# Mutating a minibinder against the head-to-tail stopper

Target, the head-to-tail stopper: MVGPKFALLYTVTKIRPGTTVINDHGDETTTEEVTEEVAAAGWAEPSDVDKSAFTAPAHYEYALDLFADAGHIVVGDHVEVDGTRYKAIGRSNFDHGPFGWAPGLDVIKLGRSIG

Starting binder, a 94-residue helical miniprotein: SELEKLKKEAREMVKFARKLLKKIKNEEGYKKTSTDEKLRVASLVQPYFPGISPSEFLEMLRSKEGKKEILKVLDKIEKNPEEYLKKFKEYASQ

Backbone model:
């Protein structure tokens, strides 16, 4: 059953960091950072139970849930939300709504670097 | 029938939502319920809160006034699940 969609009233920025290359002089240089805007329904602080159930990768703290348009953000992407840079460290598809409803929403677990 | 299966599902989801709201009596209860559980309730009641985002709904769960409004909607669904299902379909057609 096709059902209602959550309003995508916000925009976040997906960032692909530049890559390191060696120039003609043997020096390391970094290519240009690429950005893409992704529609989002919002974000929220994770519940304690969600934090306990999720094992964050080394050097990251699970800090934020992002409710994003499905299919645009994958684990490993860098994402800027409200001026703060995060890394996508987890993803679940939220297309298990009532009555077979598929709202087209991903819940992205965002990590803050801790060293 | 298909309609009766949907009505039964709606009633079961209302029972789930009432249990969740009882668990979320305070901030500790809120933090002990998963985002998935909360968003399932958001999905259920969404036709009666047009334009609400998931983050706005999560904030409603943290206020006495917001929870009271959700309970009113749960009462409406329980009393007339056929009208609710019609509203659900109508909202989806926008």
């Amino acid at each position: 059953m096709v059902g209602p969609k959550f309003a995508l009233l916000y925009t976040v920025t997906k960032i692909r960091p530049g890559t390191t290359v060696i120039n003609d002089h043997g020096d390391e240089t970094t290519t240009e950072e690429v950005t893409e805007e992704v529609a989002a329904a919002g974000w929220a602080e994770p519940s304690d139970v969600d934090k306990s159930a999720f094992t964050a990768p080394a050097h990251y703290e699970y800090a934020l849930d992002l409710f994003a348009d499905a299919g645009h953000i994958v684990v490993g992407d860098h994402v800027e939300v409200d001026g703060t840079r995060y890394k996508a460290i987890g993803r679940s598809n939220f297309d298990h709504g009532p009555f077979g409803w598929a709202p087209g929403l991903d819940v992205i677990k965002l990590g803050r670097s801790i060293g | 029938s298909e309609l009766e299966k949907l009505k039964k599902e709606a009633r079961e989801m209302v029972k789930f939502a009432r249990k969740l709201l009882k668990k979320i009596k305070n901030e500790e209860g809120y933090k002990k319920t998963s985002t998935d559980e909360k968003l399932r309730v958001a999905s259920l009641v969404q036709p009666y809160f047009p334009g609400i985002s998931p983050s706005e709904f999560l904030e409603m769960l943290r206020s006495k006034e917001g929870k009271k409004e959700i309970l009113k909607v749960l009462d409406k669904i329980e009393k007339n699940p056929e009208e609710y299902l019609k509203k659900f379909k109508e909202y989806a057609s926008q």

The target site has a hydrophobic surface formed by F6, A41, F67 and L105, a loop carrying F94, P98, F99 and W101, and a polar, acidic patch around S47, D48 and D50. Below, residues are the binder's unless assigned to the target.

All structures and binding outcomes here are computed predictions, not measurements. Each mutant is compared with the parent sequence, meaning the best design so far.

## A10M/S34E/P54W

A10M/S34E/P54W ranks lower. In the parent, A10 touches target F99, S34 skirts the acidic patch, and P54 rests on target F6, A41 and F67. The mutant cannot be placed reliably, so contacts cannot explain the loss.

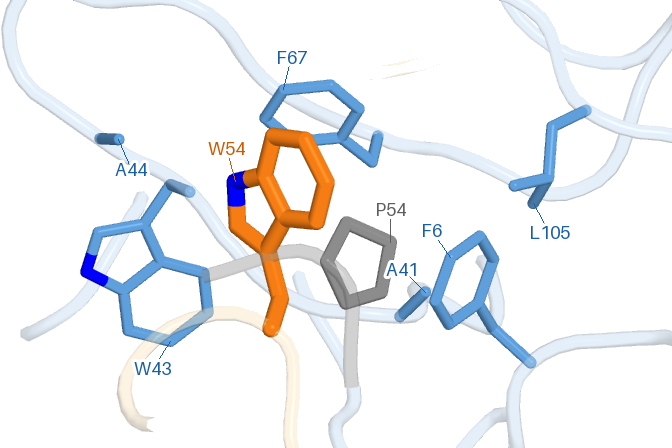
P54W near target F6, A41 and F67, with the old side chain gray, the new one orange and target residues blue. These views use one predicted model apiece and draw its polar contacts as dashes; the text counts only contacts that most of the models share.

## K31Q

K31Q, in helix 2, gives a large predicted gain and becomes the parent sequence. Both residues form backbone hydrogen bonds with target D48 and V49, but glutamine also bonds to the target D48 backbone through its side chain. That amide probably helps anchor the helix. Elsewhere, R40 reaches target H96.

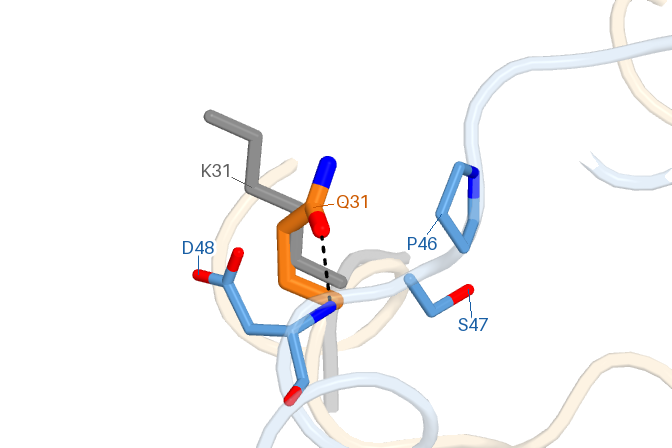
K31Q beside target P46, S47 and D48.

## F88I

F88I, in helix 6, is predicted to be neutral and is not kept. Isoleucine retains target W101 but trades target P4 and F99 for M1. New contacts from M13 to target P98 and from P47 to target P4 may compensate.

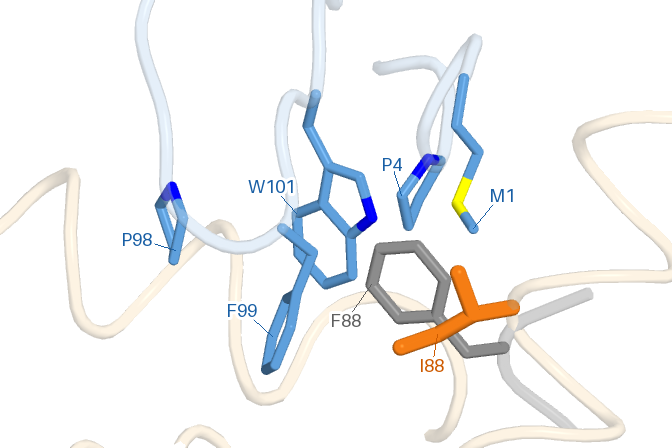
F88I among target M1, P4, F99 and W101.

## A17S/P54I/Y91F

A17S/P54I/Y91F ranks higher, and all three mutations carry forward. In helix 4, I54 keeps proline's contacts, reaches target L105 and forms a backbone hydrogen bond with target A41, plausibly through the NH that proline lacks. Position 17 makes no lasting target contact, and position 91 still touches target P4. P54I is thus the likeliest contributor, though it is not isolated.

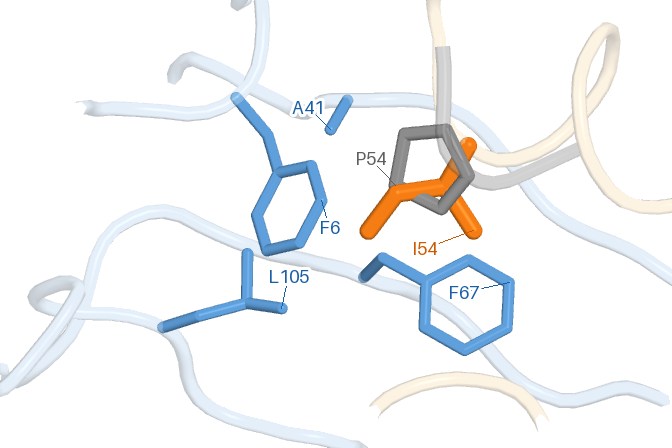
P54I with target F6, A41, F67 and L105.

## L6K/S55G/A92I

L6K/S55G/A92I is a predicted loss. K6 still touches target F99, and position 92 shifts from target G3 to P4. Glycine removes the hydrogen bond from S55 to the target W43 backbone and may loosen helix 4, but any of the three could be responsible.

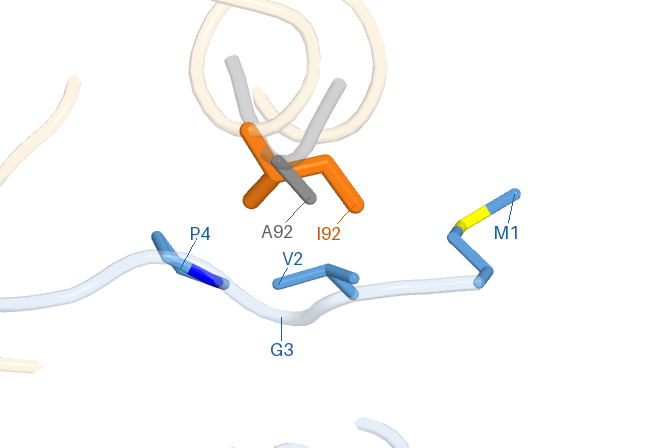
A92I beside target M1, V2, G3 and P4.

## Q31K

The reversion Q31K is predicted to be deleterious. Backbone pairing survives, but the side-chain hydrogen bond to target D48 and the contact with target S47 disappear. A neutral amide apparently suits this spot better than a positive charge, despite the nearby acids.

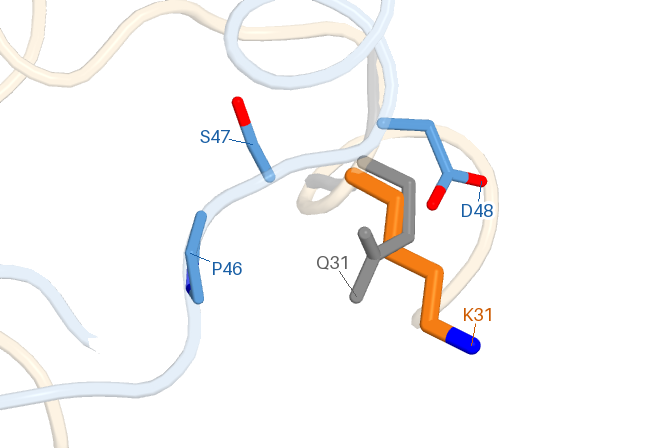
Q31K next to target P46, S47 and D48.

## Q31R/L39Q/F88V

Q31R/L39Q/F88V ranks far lower. R31 replaces glutamine's side-chain hydrogen bond with a salt bridge to target D48, and Q39 puts a polar group where leucine met target F94. V88 loses phenylalanine's hold on target P4, F99 and W101. Whatever the salt bridge offers, it does not rescue the combination.

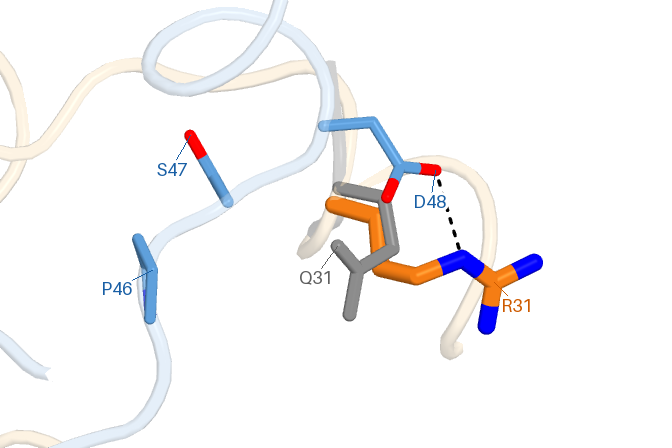
Q31R alongside target S47 and D48.

## S43M/L44F

The helix 3 pair S43M/L44F brings a predicted loss. M43 adds target F6, G97 and P103 but leaves target W101, while F44 lies against target P98 and F99, where leucine only grazed the loop. R40 loses target F94. The broader packing does not explain the result.

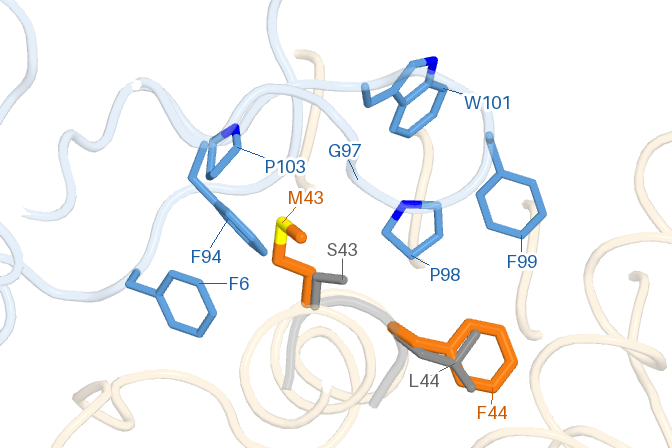
S43M/L44F amid target F6, F94, P98, F99 and W101.

## L6W/M13H/I54P

L6W/M13H/I54P ranks lower than the parent. W6 only brushes target F99, which leucine contacted, while H13 gains target P98. Restoring proline removes the target L105 contact and the backbone bond to target A41, consistent with isoleucine being preferable, though the helix 1 mutations may also matter.

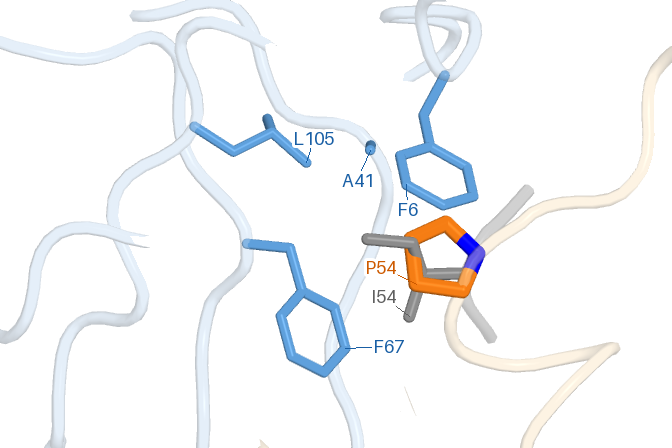
I54P facing target F6, A41, F67 and L105.

## Q31I/F88Y

A large predicted loss follows from Q31I/F88Y. I31 keeps only the backbone bond to target D48, losing the side-chain bond and the pairing with target V49. Y88 retains phenylalanine's contacts and adds target P98. This points toward position 31, although a cost from burying tyrosine's hydroxyl cannot be excluded.

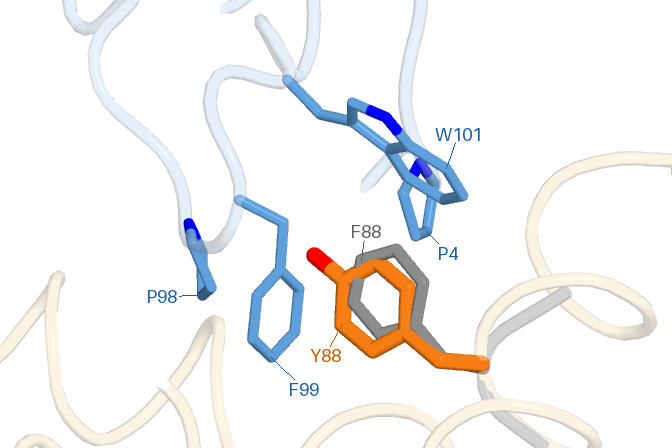
F88Y among target P4, P98, F99 and W101.

## S55G/Y84H

S55G/Y84H is predicted to be deleterious. H84 still meets target F99, but G55 again forfeits the bond to target W43, and neighboring I54 loses target L105. Both mutants containing S55G rank lower, which suggests the serine is useful without proving it.

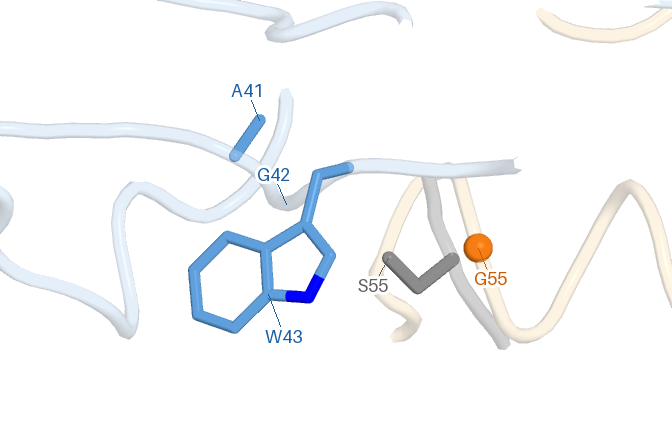
S55G beside target A41, G42 and W43.

## E9Q/A92L

E9Q/A92L ranks lower. In helix 1, Q9 stays against target F99 but loses glutamate's hydrogen bond to its backbone. Position 92 moves from target G3 to W101, while R40 and S43 both lose target F94. The two mutations' effects cannot be separated.

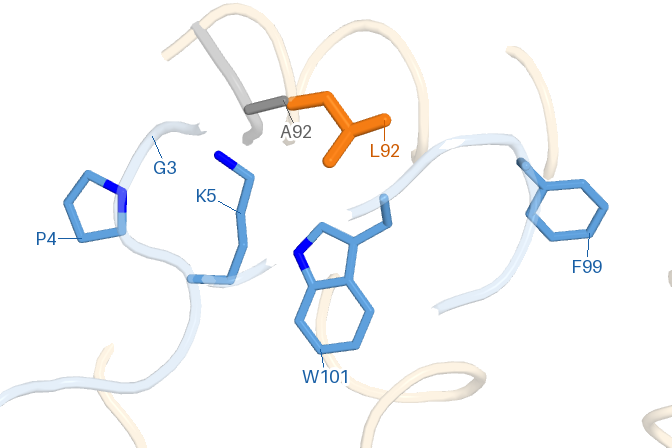
A92L near target G3, P4 and W101.

## S43M

On its own, S43M is a predicted loss. Methionine keeps target P98 and W101 and exchanges target F94 for F6. D36 loses its hydrogen bond to target H96 and R40 leaves target F94, so the added bulk may unsettle helix 3 against the loop.

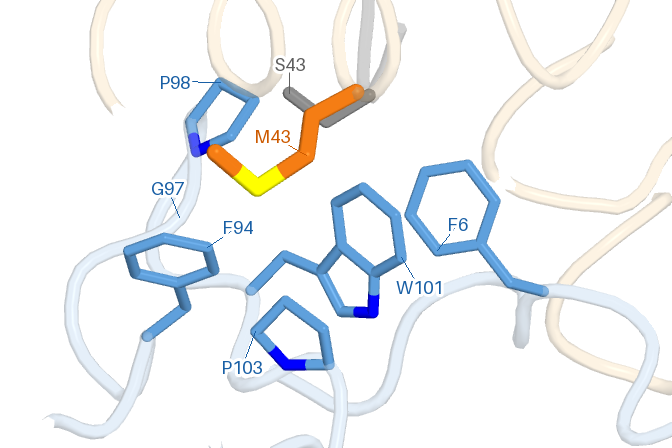
S43M with target F6, F94, P98 and W101.

## S43M/A92I

S43M/A92I is predicted to be beneficial and becomes the parent sequence. M43 makes the same contacts as in the single mutant, while position 92 leaves target G3 for W101. Q46 also gains target W101 and M13 gains target F99, although E9 loses its hydrogen bond.

Comparison with S43M alone shows that A92I helps when M43 is present, perhaps because they enclose target W101 together. Reaching that ring is no guarantee, since L92 does so too.

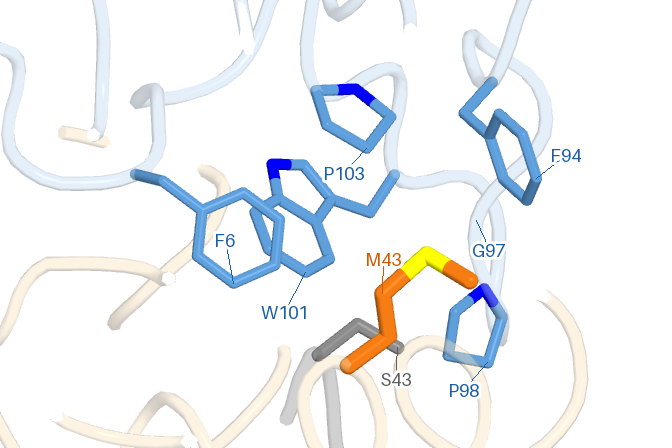
S43M, in the double mutant, among target F6, P98 and W101.

## E9V/D36L/S55Y

For E9V/D36L/S55Y, the predicted loss is large. V9 and L36 preserve contact with target F99 and F94, respectively. Y55 loses serine's hydrogen bonds to target A41 and W43, making a bulky ring beside this strand the main suspect, though it is not tested alone.

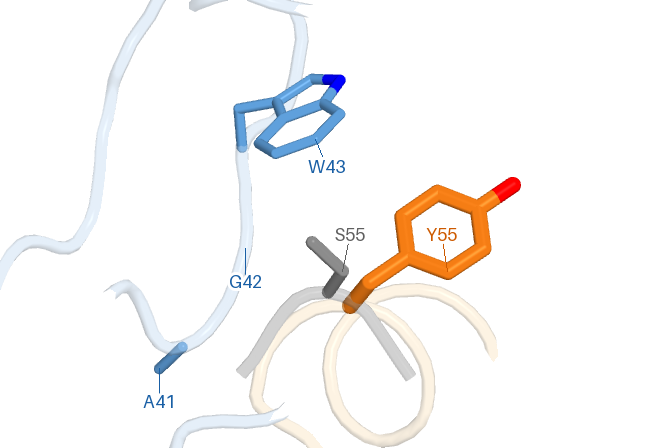
S55Y next to target A41, G42 and W43.

## L39K

L39K, in helix 3, ranks lower. Lysine keeps target F94 and adds a hydrogen bond to the target N93 backbone. However, M13, D36 and I54 lose target F99, F94 and L105, respectively. Placing a charge against this hydrophobic surface may cost more than the bond returns.

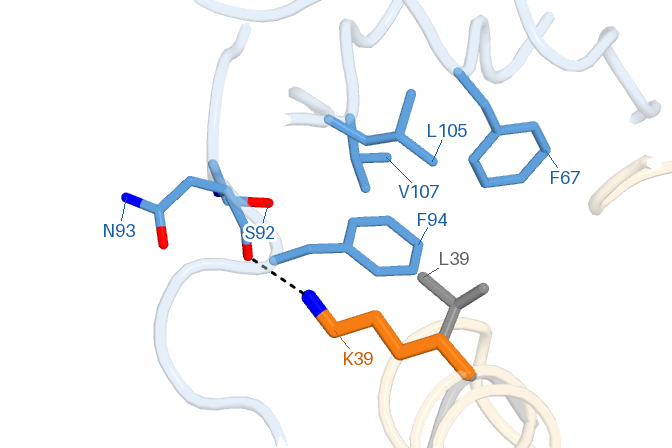
L39K near target F67, N93 and F94.

## The final design and what the target wants

The best design carries A17S/K31Q/S43M/P54I/Y91F/A92I and ranks far higher than the start, with a confidently predicted interface.

Final sequence: SELEKLKKEAREMVKFSRKLLKKIKNEEGYQKTSTDEKLRVAMLVQPYFPGISISEFLEMLRSKEGKKEILKVLDKIEKNPEEYLKKFKEFISQ

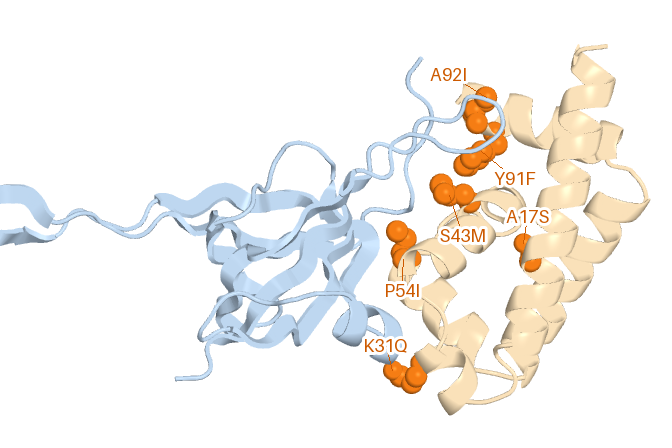
The final complex, with the target pale blue, the binder pale orange and side chains that differ from the start as orange spheres.

At the acidic patch, the predictions favor neutral hydrogen-bonding groups. Q31 has the clearest support, outranking lysine in both directions. T33 bonds to target S47 through its backbone and T35 to target D50 and D65, though neither is varied. Along the target strand at A41 and W43, the favored pair is a branched hydrophobic I54 with a free backbone NH and a small polar S55, judging from combined mutations.

Around the target's aromatic loop, the predictions favor hydrophobic side chains: L39 on target F94, Y84, L85 and F88 on target F99, and M43 together with I92 on target W101. Position 88 also tolerates isoleucine in an earlier parent.

They disfavor lysine at 31 or 39 and M43 without I92. With less certainty, they also argue against arginine or isoleucine at 31, proline or tryptophan at 54, glycine or tyrosine at 55, and valine at 88.